Scientist: The target is a sulfotransferase family protein from a Gammaproteobacteria bacterium: MVQHPTRIFLLSHMRAYSSLIGHILGSHPEIDGYYEMHISYQNNRDLIKQETVYSQQESFKSGSHFLFDKLLHNKYKLNLQQLELKQPRILVTLRSPEKTIKSIIHLFQKKEQQRLYANPQEATKYYIQRLQQLSEFCQINSQLYYYFDAELIRSNSTAMLATLTQWLQLESPLNDQYQLFSKTGKSGAGDSSKSIQRGKIVTSTNSYSNIEISDELLESAEQAYRKFRSIMIEQSIEERSVN

The starting nanobody, numbered sequentially along its chain, is: QVQLVESGGGLVQAGGSLRLSCAVSGRTVSDYVLGWFRQAPGKEREFVATITGKNGKTLYADSVKGRFTISRDTAKNMVFLQMNSLKIEDTALYYCAVGDPGSWNYRDPNSADNYWGQGTQVTVSS

The two are predicted to dock like this:
């Protein structure tokens, strides 16, 4: 039994299927955690904070030895050099810009407060700045993380889950069906959409055709995506990408 | 069953060159991460260079970048370290290592489940 679990960190941006990924991982008997805890990891006290925050919401599984978190915003830092982590598992994933930015705008248009990212310019700026910081993280931590295109979780789920099982060195396979937890679907804990409530990977589509982004904003996001994704792939220990 | 046998160490003058070799058995190098580490007397083992077996990606410690080149021969199941422009501070026992990509951590090599060779001595004289 591990008193201090090995950490799994998913580094990404909003609307990159991170709630789906987190639920699949957190349903595995070896893994605790499924949601965004909103913690910066700058020293070992922050690892203890993570355990405390998680235990306030969930019980640790008797057979687990991994504790998961995801970081989606530049506000929350991960400084691996300042942490005493035994063999951390670092996953970095991106989703392509147009669908991501439209999804962000759509999500925030429905809010009564905190509507900054309903503005296309602000959503695009978030996306670009997040990718820039992720790229910097990857250059500093070369060959200490795995990269995958987030789209693969849905478009090639069987193969991608088998790859994640191997990368994380899990003793049993990841399952495309997942549990619902106390924070599943709640505001501020990740994905609040109805699709996460289904408990499985689904092929349903969501149209954002009524959300418009100027060609100028979209081109700037595409340029950033191509540049920073190339760096993240190059610096990864292994990667899976579309084409 | 897993064995790593280093060779090619020796005495060399500063500014000179050496090539280290590591023969790996019991693991197919194309499926693993391979690296060179070194330990000087009274110091901890430190990272020198690593190469991923699958796609050949390389990484070097700042102290050796531009002077050392890691490579592998997947057909012969070997890894190499070409050391040029050697300095006195490069004097150390050089170890070859092989490890699973999922648990590889060059910043804390003693905490990883790596397989190690016995090492080959490199001594750089002035």
């Amino acid at each position: 039994m591990v008193q201090h679990p090995t950490r799994i960190f998913l580094l990404s941006h909003m609307r990159a299927y991170s709630s789906l990924i987190g639920h699949i991982l957190g349903s595995h008997p070896e893994i605790d955690g499924y949601y965004e805890m909103h913690i910066s990891y700058q020293n070992n006290r922050d690892l203890i904070k993570q355990e405390t925050v998680y235990s306030q919401q969930e019980s640790f599984k008797s057979g687990s030895h991994f504790l998961f978190d995801k970081l989606l915003h530049n506000k929350y830092k991960l400084n691996l050099q300042q942490l005493e982590l035994k063999q951390p598992r670092i996953l970095v994933t991106l989703r392509s810009p147009e669908k991501t930015i439209k999804s962000i705008i759509h999500l925030f248009q429905k809010k009564e407060q905190q509507r900054l990212y309903a503005n296309p310019q602000e959503a695009t700026k978030y996306y670009i700045q997040r990718l820039q910081q992720l790229s910097e993280f990857c250059q500093i931590n070369s060959q200490l993380y795995y990269y995958f295109d987030a789209e693969l979780i849905r478009s090639n789920s069987t193969a991608m889950l088998a790859t994640l099982t191997q990368w994380l060195q899990l003793e049993s396979p990841l399952n495309d069906q997942y549990q619902l937890f106390s924070k599943t679907g709640k505001s501020g804990a990740g994905d609040s959409s109805k699709s996460i409530q289904r408990g499985k990977i689904v092929t349903s589509t969501n149209s954002y055709s009524n959300i418009e982004i100027s060609d100028e904003l979209l081109e700037s996001a595409e340029q950033a995506y191509r540049k920073f994704r190339s760096i993240m792939i190059e610096q990864s220990i292994e990667e899976r990408s579309v084409n | 069953q897993v064995q790593l046998v280093e060779s090619g160490g020796g005495l060399v003058q500063a500014g000179g060159s050496l090539r280290l070799s590591c023969a790996v058995s019991g693991r197919t190098v194309s499926d693993y991460v391979l690296g060179w580490f070194r330990q000087a007397p009274g110091k901890e083992r430190e990272f020198v260079a690593t190469i991923t077996g699958k796609n050949g990606k390389t990484l070097y410690a700042d102290s050796v970048k531009g002077r050392f080149t890691i490579s592998r021969d997947t057909a012969k199941n070997m890894v190499f370290l070409q050391m040029n422009s050697l300095k006195i501070e490069d004097t150390a026992l050089y170890y070859c290592a092989v490890g699973d990509p999922g648990s590889w951590n060059y910043r804390d090599p003693n905490s990883a489940d790596n397989y190690w060779g016995q090492g080959t001595q490199v001594t750089v004289s002035s």

Colleague: Every structure here, and every gain or loss, is a computed estimate rather than a measurement.

Scientist: The first candidate is Pro101→Val in the nanobody's CDR3. The proline rests against the target's Ile237 and makes a backbone hydrogen bond to Tyr146. What happens?

Colleague: Predicted binding is stronger, so this becomes the running best. Valine keeps both contacts and also reaches the target's Glu238. The binder's Trp104 now meets Ile237 and its Ser111 bonds to Gln87, although Lys57 loses a backbone bond to Gln143. Removing proline's ring may let the loop settle more snugly.

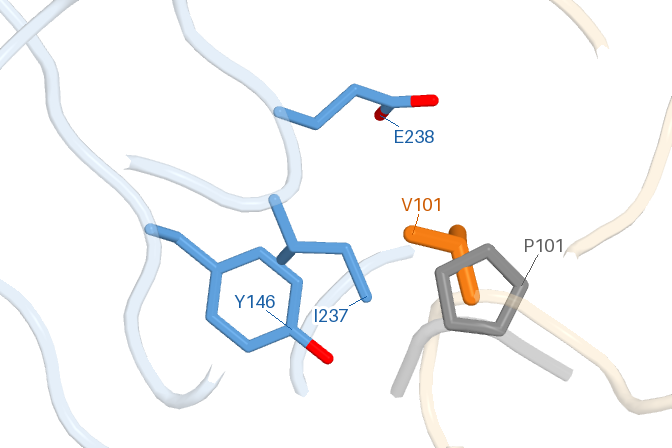
Pro101→Val beside the target's Tyr146, Ile237 and Glu238, with the old side chain gray, the new one orange and target residues blue. Throughout, dashed lines are the polar contacts of just the one model drawn; a bond that most other predictions lack is treated as absent in the text.

Scientist: What about Ser103→Asp with Asp113→Glu, both in CDR3? Each old residue hydrogen-bonds to the target's Gln87, the serine by a backbone bond.

Colleague: That comes out behind in the prediction. Asp103 forms a salt bridge with the target's Arg89, but Glu113 finds no lasting partner. The new charge pair may not repay the lost bonds to Gln87.

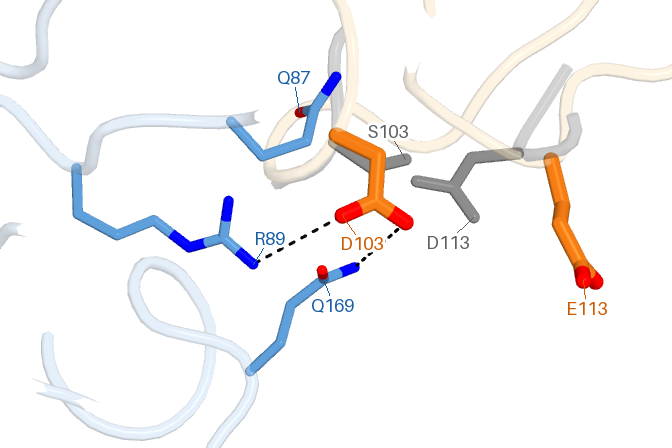
Ser103→Asp and Asp113→Glu with the target's Gln87, Arg89 and Gln169.

Scientist: Take Asp100→Glu and Arg107→Ile in the same loop. Asp100 only grazes the target's Gln169, while Arg107 lies against Gln81 and Leu144 and hydrogen-bonds to Asn141 and the Ile140 backbone.

Colleague: It is far less likely to bind, by the model, and has no reliable placement. Isoleucine cannot supply arginine's side-chain hydrogen bonds, a plausible cause, though Glu100 may contribute.

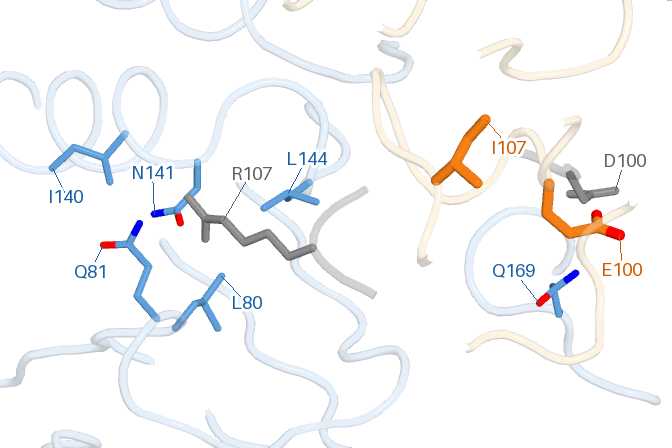
Asp100→Glu and Arg107→Ile laid onto the earlier design's pose, near the target's Gln81, Ile140, Asn141, Leu144 and Gln169.

Scientist: And Val101→Pro with Ser103→Trp? Valine contacts the target's Tyr146, Ile237 and Glu238, and serine has its backbone bond to Gln87.

Colleague: Predicted binding is much weaker. Trp103 spreads across the target's Gln87, Arg89 and Gln169, but position 101 loses Glu238, and the binder's Trp104 and Ser111 lose their contacts. Proline and the bulky indole may together shift the loop, so extra contact at one spot is no guarantee.

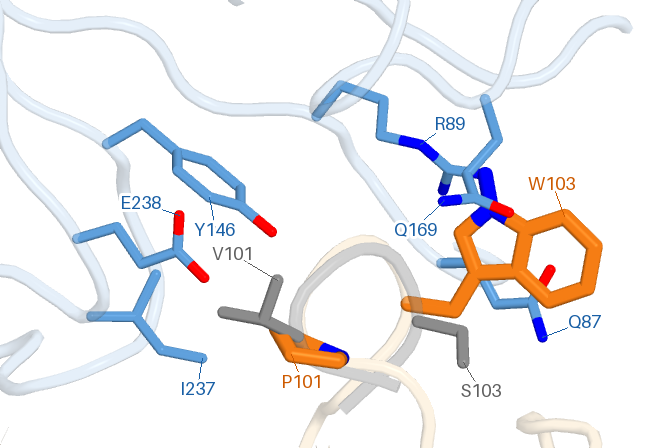
Val101→Pro and Ser103→Trp among the target's Gln87, Arg89, Tyr146, Gln169, Ile237 and Glu238.

Scientist: Suppose Ser103→Trp comes with Arg107→Lys. The serine bonds to the target's Gln87, and the arginine spans Gln81, Ile140, Asn141 and Leu144.

Colleague: This falls far behind in the prediction, with no trustworthy binding arrangement. Lysine keeps the charge but lacks arginine's flat, multi-donor guanidinium group. That loss, tryptophan's bulk, or both could be responsible.

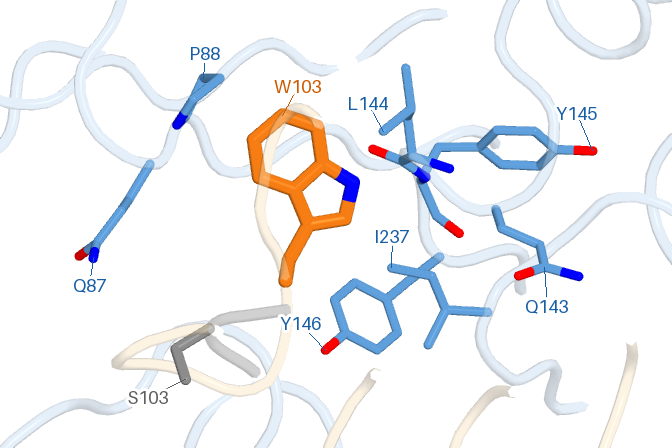
Ser103→Trp with the target's Gln87, Pro88, Leu144 and Tyr146.

Scientist: How does Arg107→Lys fare with Val101→Pro? That alters the residue bonded to the target's Ile140 and Asn141, and the one against Ile237 and Glu238.

Colleague: By the model, it is much less likely to bind, and its position is uncertain. Proline was compatible with a docked starting design, which casts suspicion on lysine without isolating it. The running best still carries only Val101.

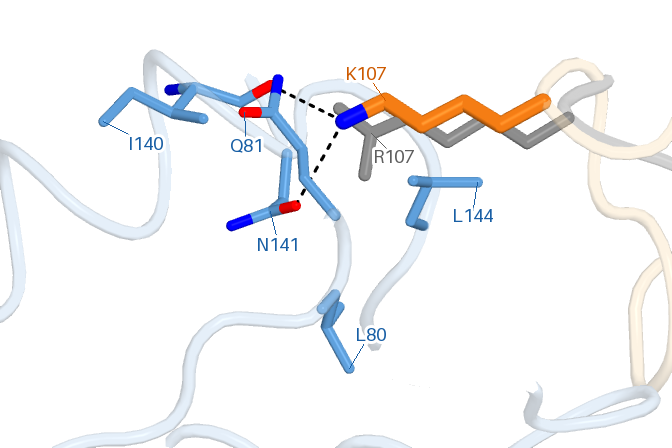
Arg107→Lys near the target's Leu80, Gln81, Ile140, Asn141 and Leu144.

Scientist: Consider Ser103→Thr and Ser111→Arg in CDR3. Both serines hydrogen-bond to the target's Gln87.

Colleague: The pair comes out ahead in the prediction and joins Val101 in the running best. Thr103 now sits against the target's Gln169, and Arg111 lies along Gln87. Threonine's extra methyl and arginine's long chain may add useful packing, though their shares cannot be separated.

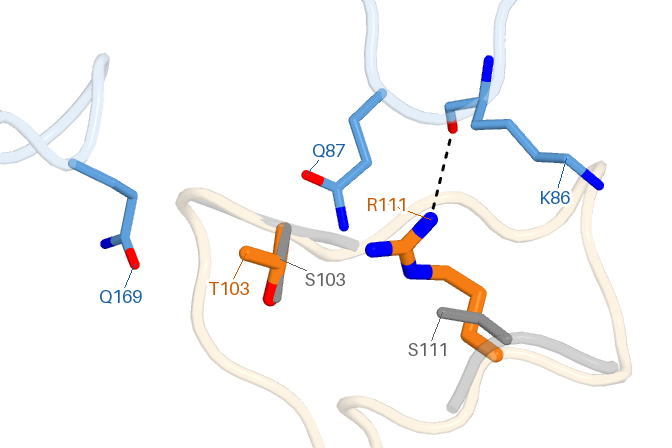
Ser103→Thr and Ser111→Arg beside the target's Lys86, Gln87 and Gln169.

Scientist: What of Val101→Pro with Tyr106→Phe in CDR3? Valine covers the target's Ile237 and Glu238, while tyrosine rests on Gln143 and Leu144 and hydrogen-bonds to the Ser142 backbone.

Colleague: Predicted binding is far weaker, and no dependable complex emerges. Phenylalanine keeps the ring but drops the hydroxyl that probably makes that bond. Restoring proline may add to the damage.

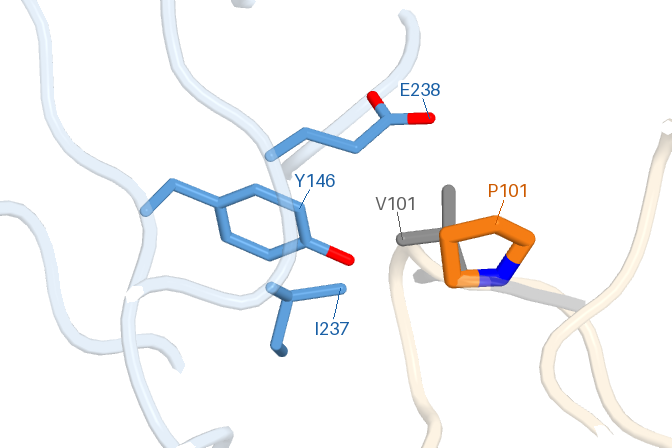
Val101→Pro with the target's Tyr146, Ile237 and Glu238.

Scientist: Then Thr50→Gly at the edge of CDR2, with Tyr106→Ala? Threonine just brushes the target's Gln143, and tyrosine engages Ser142 through Leu144.

Colleague: It lands well behind in the prediction, without a convincing fit. Alanine removes both ring and hydroxyl, likely the larger loss, although glycine could also loosen the nanobody's structure.

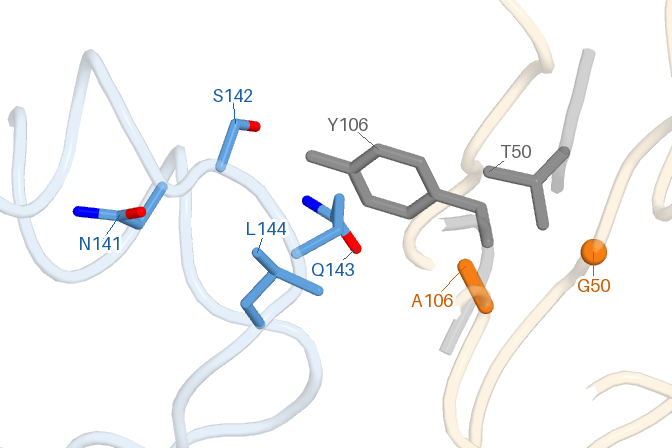
Thr50→Gly and Tyr106→Ala near the target's Asn141, Ser142, Gln143 and Leu144.

Scientist: How about Thr103→Lys and Asp113→Asn? Threonine touches the target's Gln169, and aspartate hydrogen-bonds to Gln87.

Colleague: That candidate is less likely to bind, by the model. Lys103 contacts both glutamines, but Asn113 hardly reaches Gln87. The binder's Arg111 leaves Gln87 for a salt bridge with the target's Glu84, and Trp104 comes off Ile237. The rearrangement seems to cost more than the new contacts provide.

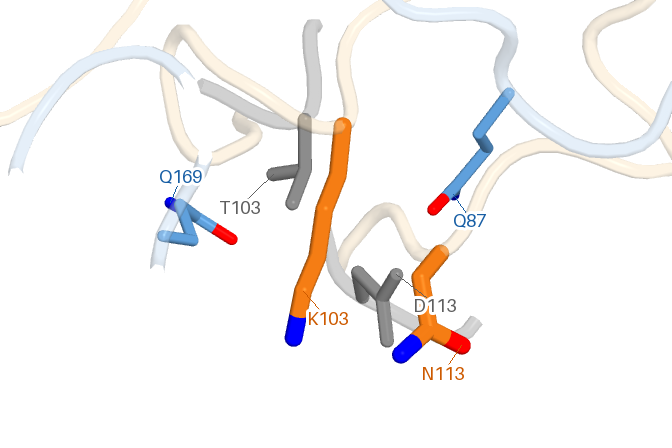
Thr103→Lys and Asp113→Asn with the target's Gln87 and Gln169.

Scientist: And Tyr106→Phe with Arg111→Ser? Tyrosine bonds to the target's Ser142 backbone, and arginine lies on Gln87.

Colleague: Predicted binding is much weaker, with no clear docking position. Earlier designs docked with Ser111, so the missing tyrosine hydroxyl is the likelier cause, though it is never removed alone.

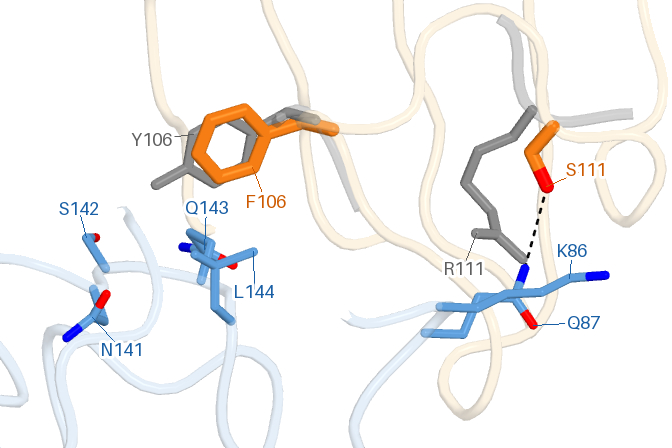
Tyr106→Phe and Arg111→Ser near the target's Gln87, Ser142, Gln143 and Leu144.

Scientist: What do Asp100→Asn and Asp113→Glu do? In the running best, these aspartates hydrogen-bond to the target's Gln169 and Gln87, respectively.

Colleague: The candidate is more likely to bind, by the model, and both changes are kept. Asn100 and Glu113 bond to the same partners, so the contacts don't explain the gain. Glu113 earlier appeared in a losing pair with Asp103, which suggests that its surroundings matter or that Asp103 was the liability.

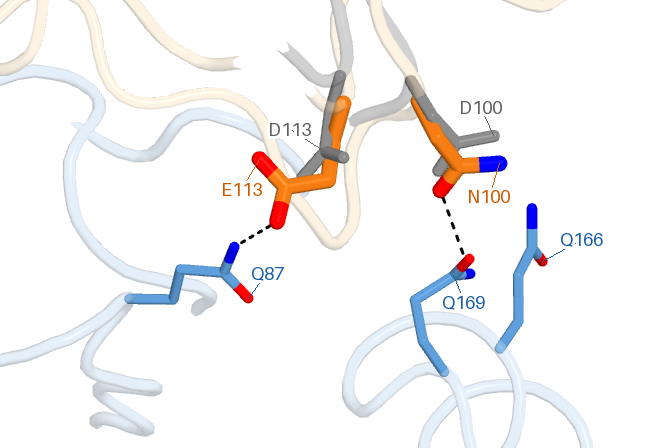
Asp100→Asn and Asp113→Glu beside the target's Gln87, Gln166 and Gln169.

Scientist: What about Leu59→Tyr in CDR2? The leucine sits against the target's Ser142.

Colleague: It comes out far behind in the prediction. Tyrosine still touches Ser142, and the binder's Val101 even adds packing with the target's Tyr146. The larger ring may fit poorly, but the contacts show no clear cause.

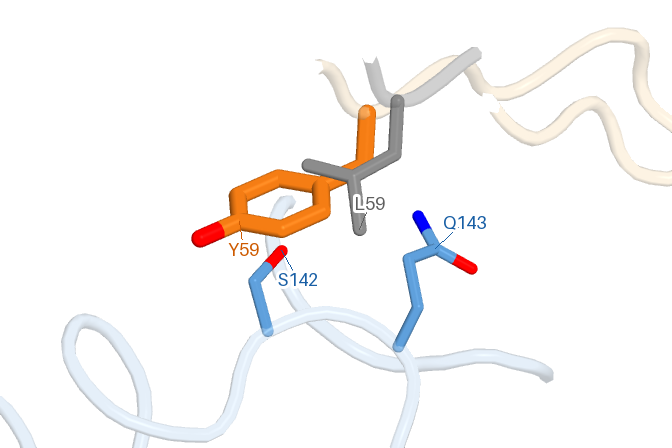
Leu59→Tyr next to the target's Ser142 and Gln143.

Scientist: And Lys57→Arg in CDR2, with Arg107→Tyr? Lysine forms a salt bridge with the target's Glu239 and hydrogen-bonds to Ser236 and the backbones of Ile233 and Ser236. Arginine bonds to Ile140 and Asn141.

Colleague: By the model, binding is far less likely, and the placement is unreliable. Arginine may not fit where lysine's compact tip gathers several partners, and tyrosine probably cannot reproduce Arg107's bonds. Either could account for it.

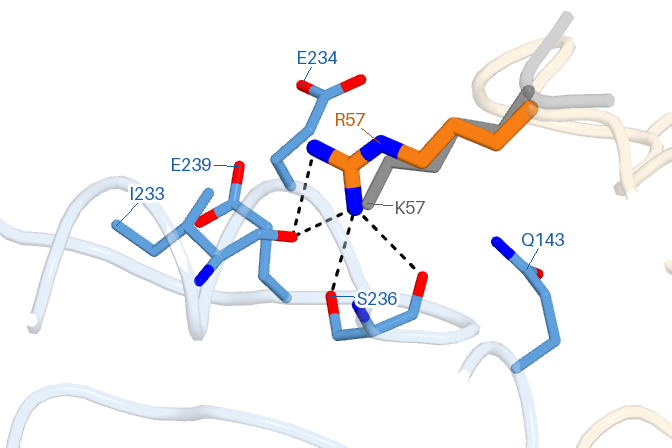
Lys57→Arg among the target's Gln143, Ile233, Glu234, Ser236 and Glu239.

Scientist: Which design is best overall?

Colleague: The one carrying Asp100→Asn, Pro101→Val, Ser103→Thr, Ser111→Arg and Asp113→Glu. Its predicted binding is much stronger than the starting design's, and its interface is modelled with confidence: QVQLVESGGGLVQAGGSLRLSCAVSGRTVSDYVLGWFRQAPGKEREFVATITGKNGKTLYADSVKGRFTISRDTAKNMVFLQMNSLKIEDTALYYCAVGNVGTWNYRDPNRAENYWGQGTQVTVSS

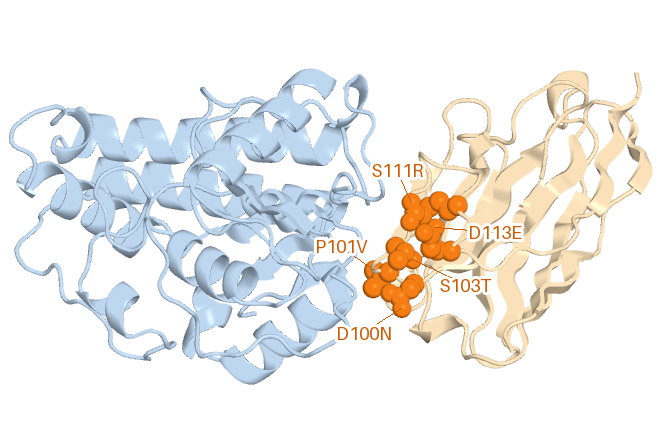
The whole final complex, with the target pale blue, the binder pale orange and side chains that differ from the start as orange spheres.

Scientist: So what does this target want from a binder?

Colleague: The predictions favor side chains that combine packing with hydrogen bonds along the target's Ile140 to Leu144, as the binder's Tyr106 and Arg107 do. Every candidate replacing either falls far behind, though always with a second change. The binder's Lys57 supplies a positive tip for the target's Glu239 and nearby backbone, and leucine is preferred to tyrosine at binder position 59.

The target's Ile237 takes hydrophobic contact from the binder's Val33, Val101 and Trp104, while Tyr146 takes backbone bonds from Val101 and Gly102. Around the target's Gln87 and Gln169, the favored binder set is a neutral amide at 100, a small uncharged residue at 103, arginine at 111 and an acid at 113.

The predictions argue against proline at 101, bulky or charged residues at 103, and assuming that phenylalanine can stand in for Tyr106 or lysine for Arg107.